# Substitutions in a nanobody against a bacterial demethylmenaquinone methyltransferase

Target sequence: MKNPSPDNHLTSPIPPRTAVWRMFDRIAHRYDLLNRLLSFRQDVVWRKRVVNFLPERNQLHVLDLATGTGDLLIALQENSTRVASGVGIDLAEKMLEIGREKLRKKSLDERLTLQKGDAMAIPFPENTFDVVTIAFGIRNVEDVEKSLKEMYRVLKNKGRVLILEFSLPENRIFRAIYLFYFRNILPRIGGWISGDSTAYRYLNRTVETFPYGKEFCRLLQSAGFKEVSFTPLTFGIATIYQGDKVGEGSGHTI

Starting nanobody (VHH) sequence: QVQLQESGGGLVQPGGSLRLSCSASGSLSSMDVAGWYRQALGKQRELVANIFSDGRTIYIDSVKGRFTISRDNAKNMVYLQMNSLKPEDTAVYFCNALKLPNRENDKTQTYWGQGTQVTVSS

Predicted complex (target, then binder):
């Protein structure tokens, strides 16, 4: 049997999801550049769009999962007057260190805190936050359902989850064009810049295989969220999902 | 199974200090996170401070620099030193402990104390 083609990113060796944070930690100083290049800076625009989905009340306490360098928390704090404070958690210590420096330079370190933590085992009790967010991280979680249940647990009643993640376009023609770019053009650019294509290959493989659209909404519903919906961005190459914790009568007291 | 009991609350003047104590009936060292939460009249319970088993701490912005959380696993105690108290700190303060999920147990175990009243006169 001949070896598979080295250019077939779906069959190439990539780290398991349990080790993904170590991979990102190794390239942490290039993370922002790589992310911007791979998305043509759309990731910055998409993060700002999340602001439009915040609950309309004031004094929101936000938890950001897989926060990386803190870009989403920064975008929420800089583009909304409704966010009182935010906590970001991630397993990748070097990314958190870079994020803390960004917070200091922007004078945001009084309101925003980044720390080590696991999205499958959120280190806060039930009913703690108004909003839980995750941007470009849920596809990397080993047990997505466990993480969604933890997000539900730590939300207050009337709290909201907001998930920003890559998706595939629904339009067949644009999907074909996007997949051609994604599979053929992007590897050359990513390999040139990073010098290590492992993080890039992982990105490609997980984006093509991760549930999106209605399929992901069903996962949110099974975790207990109500008013579940999704909003495609940039022709469907990214999607914002939302769900609410509506709360149960006597069950919302603790 | 851990039972938590708070003590040290009371009435204090603005600018004063109090030290809250939380006694754990079981092994505190087996808890991944210990913390203090507070609930003012008519408001939702909010985080004040957490301390992790590895010593990391988190404080909400309004108490940073004034409050200090610590834990003594040998004595099964969690403390909250509250300095420079303000009327806005008036609340019932609850001790909390968490055992986080692992490979064998996928459910967070949460333990709460009964709470202790802290009143800062204006």
């Amino acid at each position: 049997m001949k070896n598979p083609s080295p250019d077939n990113h779906l069959t190439s060796p990539i780290p398991p999801r349990t080790a993904v944070w170590r991979m990102f930690d190794r390239i942490a100083h290039r993370y922002d550049l790589l992310n911007r290049l791979l998305s043509f800076r759309q990731d910055v625009v998409w993060r700002k769009r999340v602001v439009n989905f915040l609950p309309e009340r004031n004094q929101l306490h936000v938890l950001d999962l897989a926060t990386g360098t803190g870009d989403l928390l920064i975008a929420l704090q800089e583009n909304s007057t409704r966010v009182a404070s935010g906590v970001g958690i991630d397993l990748a210590e070097k990314m958190l260190e870079i994020g803390r420096e960004k917070l200091r330079k922007k004078s945001l370190d009084e309101r925003l805190t980044l720390q080590k933590g696991d999205a499958m085992a959120i280190p806060f009790p039930e009913n703690t936050f108004d909003v839980v967010t995750i941007a470009f991280g849920i596809r990397n979680v080993e047990d997505v359902e466990k993480s969604l249940k933890e997000m539900y647990r730590v939300l207050k009643n009337k709290g909201r989850v907001l998930i920003l993640e890559f998706s595939l376009p629904e339009n067949r023609i644009f999907r074909a064009i996007y997949l051609f770019y994604f599979r053929n053009i992007l590897p050359r650019i990513g390999g040139w810049i990073s010098g290590d294509s492992t993080a890039y290959r992982y990105l490609n493989r997980t984006v093509e295989t991760f549930p999106y659209g209605k399929e992901f909404c069903r996962l949110l519903q099974s975790a207990g969220f109500k008013e579940v919906s999704f909003t495609p961005l940039t022709f469907g190459i990214a999607t914002i999902y939302q769900g609410d914790k509506v709360g149960e009568g006597s069950g919302h007291t603790i | 199974q851990v039972q938590l009991q708070e003590s040290g609350g009371g009435l204090v003047q603005p600018g004063g200090s109090l030290r809250l104590s939380c006694s754990a009936s079981g092994s505190l060292s087996s808890m991944d996170v210990a913390g203090w939460y507070r609930q003012a009249l008519g408001k939702q319970r909010e985080l004040v401070a957490n301390i992790f088993s590895d010593g990391r701490t988190i404080y909400i912005d309004s108490v940073k620099g004034r409050f200090t959380i610590s834990r003594d696993n040998a004595k099964n105690m969690v403390y909250l030193q509250m300095n420079s108290l303000k009327p806005e700190d008036t609340a019932v303060y609850f001790c909390n402990a968490l055992k986080l999920p692992n490979r064998e147990n996928d459910k967070t175990q949460t333990y709460w104390g009964q709470g202790t009243q802290v009143t800062v006169s204006s």

Residues are numbered sequentially along each chain, not by an antibody scheme. All structures and outcomes here were computed, and none rests on a binding measurement.

## The site

The starting nanobody sat over a largely nonpolar loop of the target, Ala121 to Pro125. Binder residues from all three CDRs and the framework gathered around its Pro123, Phe124 and Pro125. On one side lay a target strand bearing Thr113 and Gln115, near CDR2. On the other, target Glu150 and Arg153 projected from a helix toward CDR3.

Each trial was built on and compared with the template, the best design up to that point.

## Trial 1: p.Asn105Leu and p.Asp106Asn

Together, p.Asn105Leu and p.Asp106Asn in CDR3 came out far behind in the prediction. Asn105 had made no lasting target contact, Asp106 had only grazed target Lys146, and the variant could not be placed reliably. Such sparse contacts do not explain the loss, and neither substitution can be blamed alone.

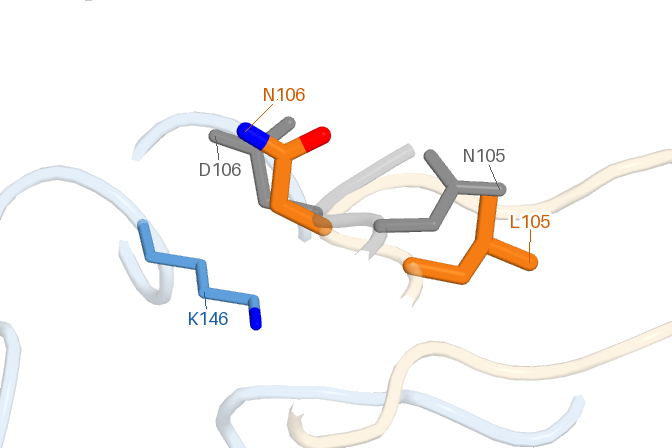
The p.Asn105Leu and p.Asp106Asn variant is overlaid on the template's pose near Lys146, with old side chains gray, new ones orange and target residues blue. Throughout, dashed lines are the polar contacts of just the one model drawn; the discussion ignores those that don't recur across predictions.

## Trial 2: p.Phe52Tyr

With p.Phe52Tyr in CDR2, the nanobody was much less likely to bind, by the model. Phe52 had rested against target Gln115 and Pro123, whereas the variant found no dependable position. Tyrosine adds only a hydroxyl, which may have lacked room or a hydrogen-bond partner.

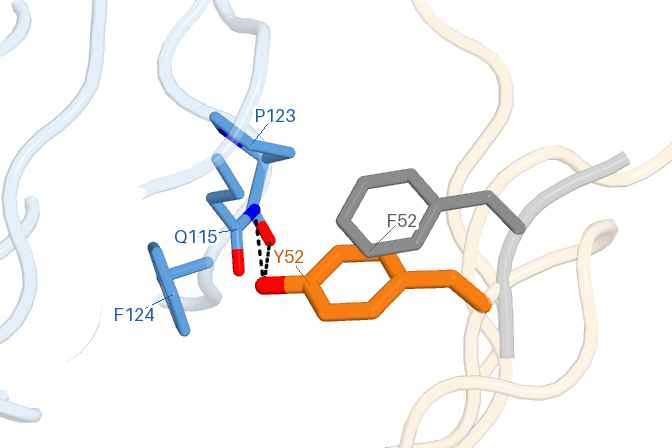
The p.Phe52Tyr substitution is shown with target Gln115, Pro123 and Phe124.

## Trial 3: p.Leu100Val

The CDR3 substitution p.Leu100Val was computed to be highly unfavorable. Leu100 had lain against target Ala121 and Pro123, and with valine the binding mode became uncertain. In this template, the shorter side chain may have fitted the loop poorly.

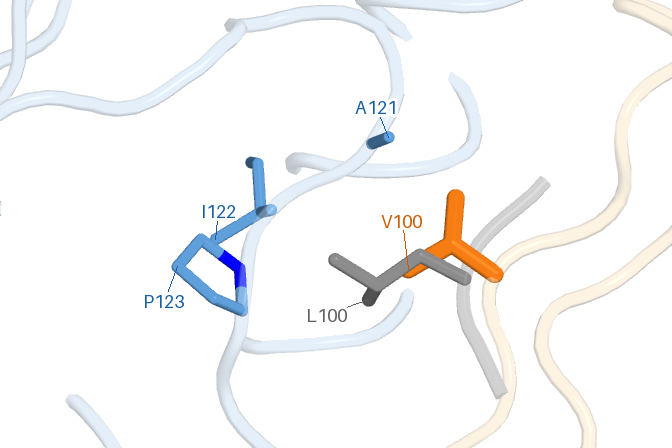
The p.Leu100Val variant is overlaid on the template's pose beside target Ala121, Ile122 and Pro123.

## Trial 4: p.Leu100Met

The p.Leu100Met variant was expected to be a far weaker binder. No credible complex replaced the one in which leucine met target Ala121 and Pro123. Methionine, like valine, is hydrophobic, so side-chain shape seemed to matter in this template.

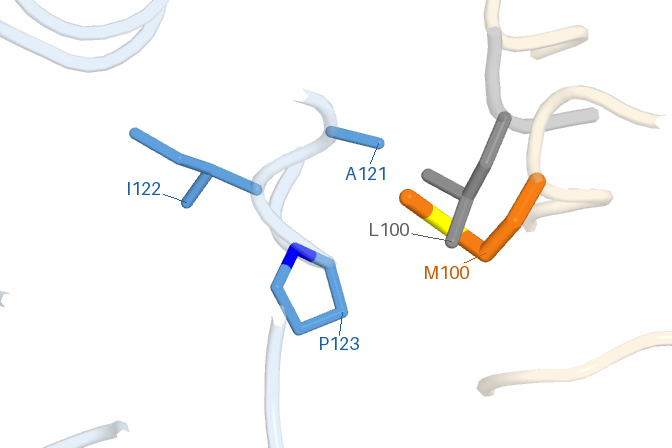
The p.Leu100Met substitution is shown with target Ala121, Ile122 and Pro123.

## Trial 5: p.Asn96Tyr

Introducing p.Asn96Tyr at the base of CDR3 put the design far behind in the prediction. Asn96 had touched target Pro125, but the variant's placement was unresolved. A large ring may have crowded a spot already flanked by binder Tyr37 and Trp112.

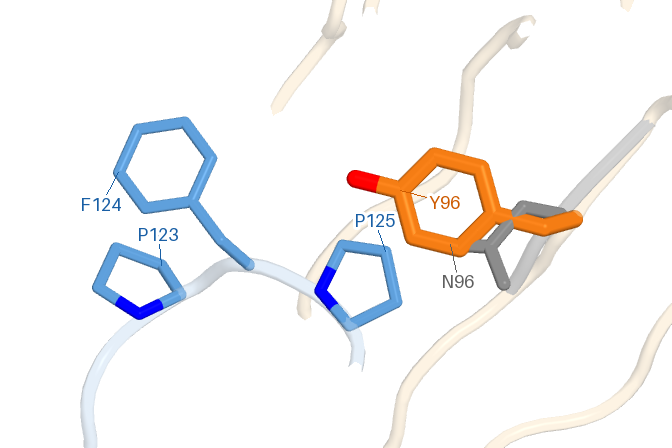
The p.Asn96Tyr variant is overlaid on the template's pose beside target Pro123, Phe124 and Pro125.

## Trial 6: p.Asp106Thr

On its own, p.Asp106Thr made binding much less likely, by the model. Aspartate had merely brushed target Lys146, and the threonine variant had no trustworthy pose. As in trial 1, a negative charge near that lysine was removed, though so faint a contact hardly accounts for the result.

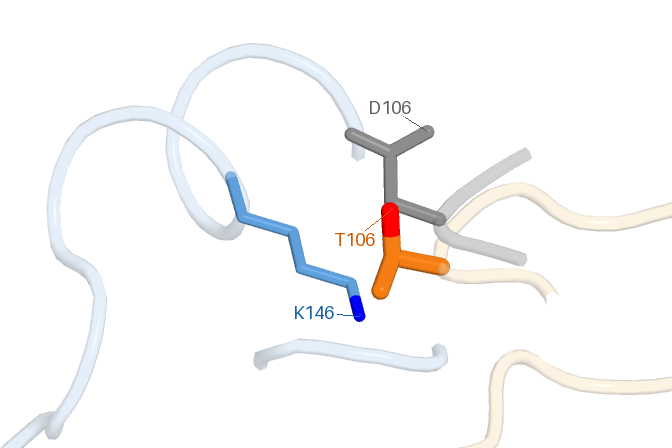
The p.Asp106Thr variant is overlaid on the template's pose near target Lys146.

## Trial 7: p.Leu98Pro

The calculation found p.Leu98Pro in CDR3 strongly unfavorable. Leu98 had spanned target Pro123, Phe124 and Pro125, and no convincing interface formed without it. Proline reaches less far and restricts the backbone, so it may have both uncovered this patch and distorted CDR3.

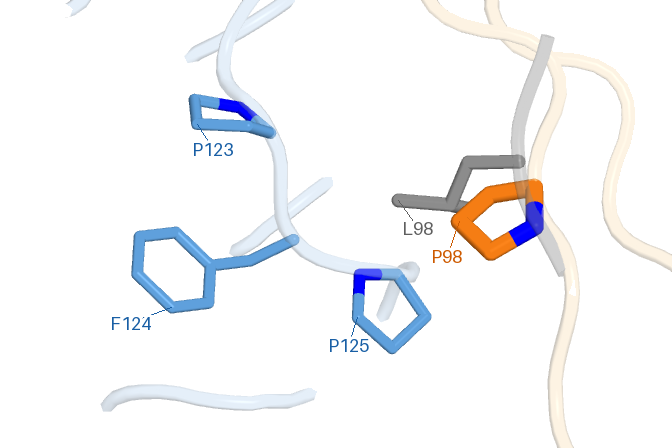
The p.Leu98Pro variant is overlaid on the template's pose beside target Pro123, Phe124 and Pro125.

## Trial 8: p.Pro101Val

A much weaker binder was expected from p.Pro101Val. Pro101 had leaned on target Ala121 and Lys146, while the variant's position remained in doubt. The proline ring may have held CDR3 in a shape suited to this surface.

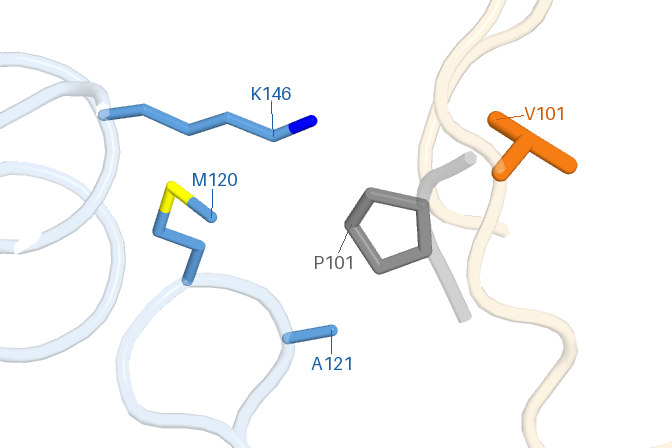
The p.Pro101Val variant is overlaid on the template's pose beside target Met120, Ala121 and Lys146.

## Trial 9: p.Ile58Tyr

In CDR2, p.Ile58Tyr came out behind in the prediction. Isoleucine had contacted target Gln115 and Phe124, but tyrosine lay against Thr113 instead. Binder Thr108 also lost its hydrogen bond to target Glu150, suggesting that the bulky ring shifted the wider interface.

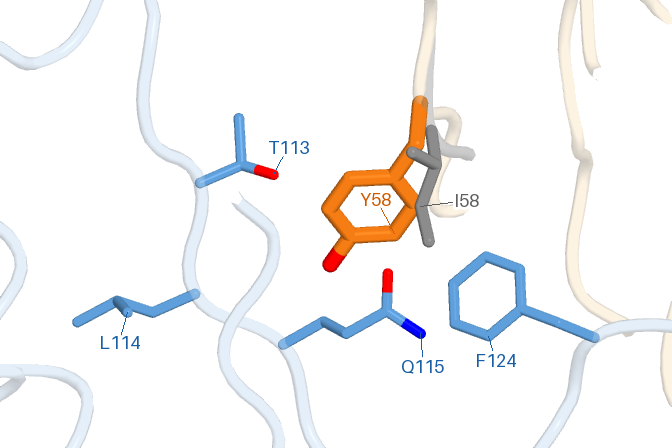
The p.Ile58Tyr substitution is shown with target Thr113, Leu114, Gln115 and Phe124.

## Trial 10: p.Arg56Lys and p.Asp106Tyr

Combining p.Arg56Lys in CDR2 with p.Asp106Tyr in CDR3 was computed to be very unfavorable. Arg56 had only skimmed target Gln115 and Lys116, as Asp106 had Lys146, yet the variant could not be positioned with confidence. The two effects cannot be separated, although every variant lacking Asp106 had fared badly.

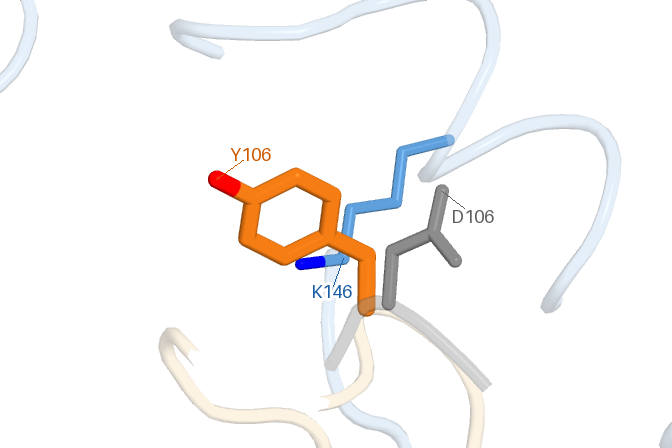
The p.Asp106Tyr substitution is overlaid on the template's pose near target Lys146.

## Trial 11: p.Ile58Lys

By the model, p.Ile58Lys left the nanobody far less likely to bind. Isoleucine's contacts with target Gln115 and Phe124 gave way to an undetermined binding mode. Burying a charge beside phenylalanine was probably costly, and with the tyrosine result this suggested a preference for aliphatic side chains.

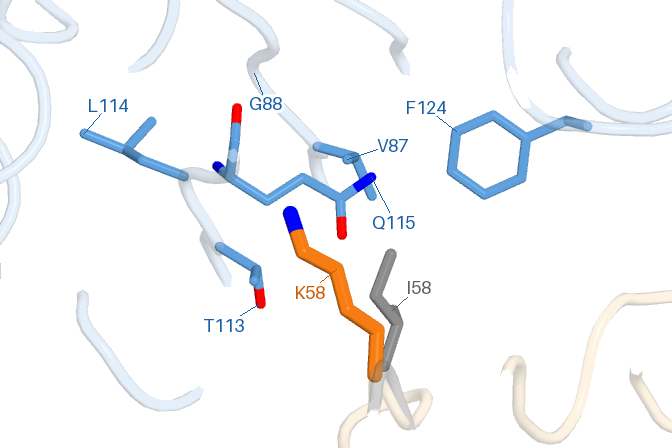
The p.Ile58Lys variant is overlaid on the template's pose near target Val87, Thr113, Gln115 and Phe124.

## Trial 12: p.Ile58Leu and p.Thr108Arg

The pair p.Ile58Leu and p.Thr108Arg came out ahead in the prediction and entered the template. At binder position 58, contacts moved from target Gln115 and Phe124 to Val87 and Thr113. In CDR3, Thr108 had hydrogen-bonded to target Glu150 and Arg153. The longer, positive Arg108 formed a salt bridge with Glu150 and a hydrogen bond to the backbone of target Ile122, while lying against Arg153 despite their like charges.

Elsewhere, binder Arg45 gained a salt bridge with target Glu126, and binder Arg56 settled against target Arg100 and Gln115. Binder Val33, Leu47 and Asn96 loosened from the target's central loop. Arginine's new bonds are a plausible source of the gain, but neither substitution was tried alone.

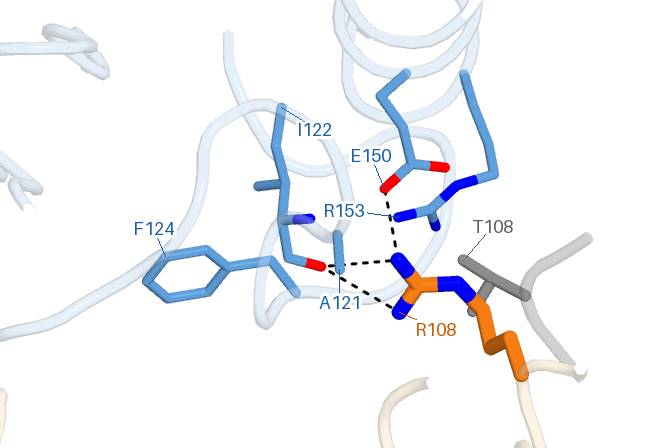
The p.Thr108Arg substitution is shown with target Ala121, Ile122, Phe124, Glu150 and Arg153.

## Trial 13: p.Val33Tyr

With p.Val33Tyr in CDR1, the design was expected to be a much weaker binder. Val33 had been in marginal contact with target Pro123, and the variant gave no reliable complex. A rigid aromatic ring was perhaps too broad for the gap.

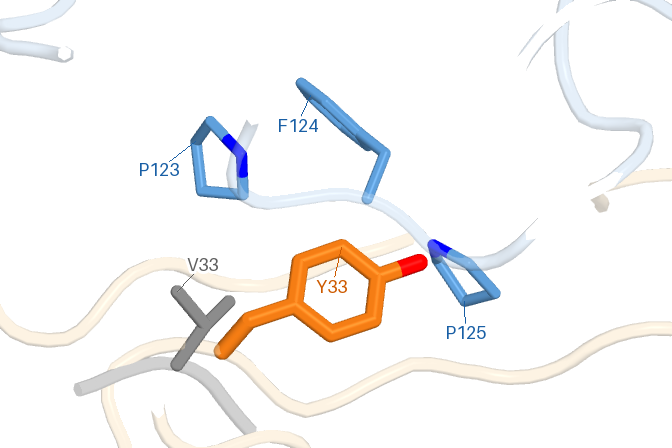
The p.Val33Tyr substitution is shown with target Pro123, Phe124 and Pro125.

## Trial 14: p.Leu100Val

Made on the template carrying Leu58 and Arg108, p.Leu100Val was computed to be favorable and was kept. Leucine had by now been contacting only target Pro123, whereas valine reached both Ala121 and Pro123. This reversed trial 3, perhaps because the intervening substitutions had reseated CDR3 so that a compact side chain fitted.

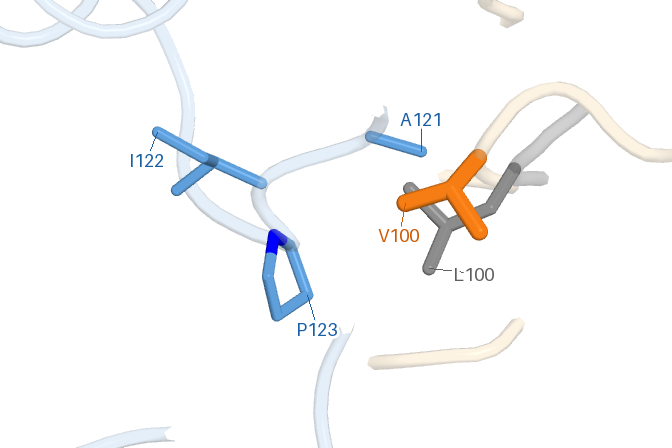
The p.Leu100Val substitution is shown with target Ala121, Ile122 and Pro123.

## Trial 15: p.Pro101Val

On the updated template, p.Pro101Val made binding less likely, by the model. Proline had touched target Ala121, but valine held no persistent contact. Binder Asp106 gained contact with target Lys146, while binder Leu58 lost one it had acquired with target Phe124. As in trial 8, proline's rigidity may have been missed.

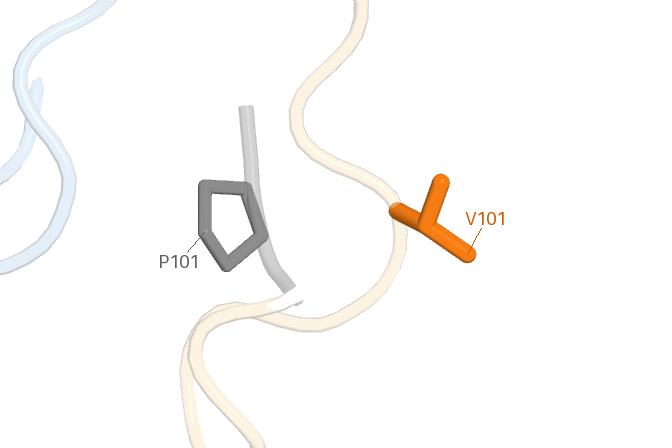
The p.Pro101Val substitution is shown with the old binder overlaid on the new pose and no target residue close enough to draw.

## Trial 16: p.Val33Met

The p.Val33Met variant was expected to be a stronger binder and became the template. Valine had been resting on target Pro123, while methionine lightly brushed Pro123, Phe124 and Pro125. Its flexible chain may have followed the loop where tyrosine could not, though these light contacts leave the gain partly unexplained.

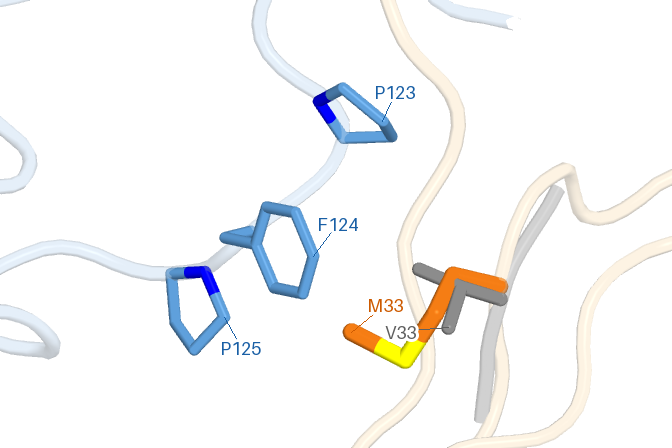
The p.Val33Met substitution is shown with target Pro123, Phe124 and Pro125.

## The resulting design

The best design carried p.Val33Met, p.Ile58Leu, p.Leu100Val and p.Thr108Arg. It came out far ahead of the start in the prediction, with a confidently modelled interface.

Final sequence: QVQLQESGGGLVQPGGSLRLSCSASGSLSSMDMAGWYRQALGKQRELVANIFSDGRTLYIDSVKGRFTISRDNAKNMVYLQMNSLKPEDTAVYFCNALKVPNRENDKRQTYWGQGTQVTVSS

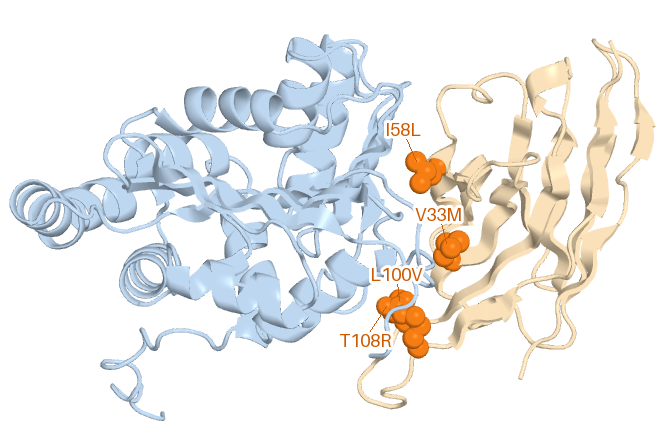
The whole final complex is shown with the target pale blue, the binder pale orange and side chains differing from the start as orange spheres.

## What this target wants from a binder

The predictions favored close nonpolar cover of the target's Ala121 to Pro125 loop. Binder Phe52 and Leu98 supplied the core, with Tyr37 and Trp112 against target Pro125. Around them, flexible methionine suited binder position 33, and leucine at 58 bridged target Val87, Thr113 and Phe124. Compact valine suited position 100, but only once Leu58 and Arg108 were present.

At the rim, the favored design offered complementary polar groups. Binder Arg108, Arg56 and Asp61 formed salt bridges with target Glu150, Glu97 and Arg111, respectively. Binder Asp54 hydrogen-bonded to target Gln115, and binder Lys64 to the backbone of target Asp109 and Glu110.

The predictions argued against tyrosine at binder positions 33, 52, 58 and 96, lysine at 58, proline at 98 and methionine at 100. They favored keeping Pro101 and Asp106, although replacements for Asp106 were tried only on the starting design.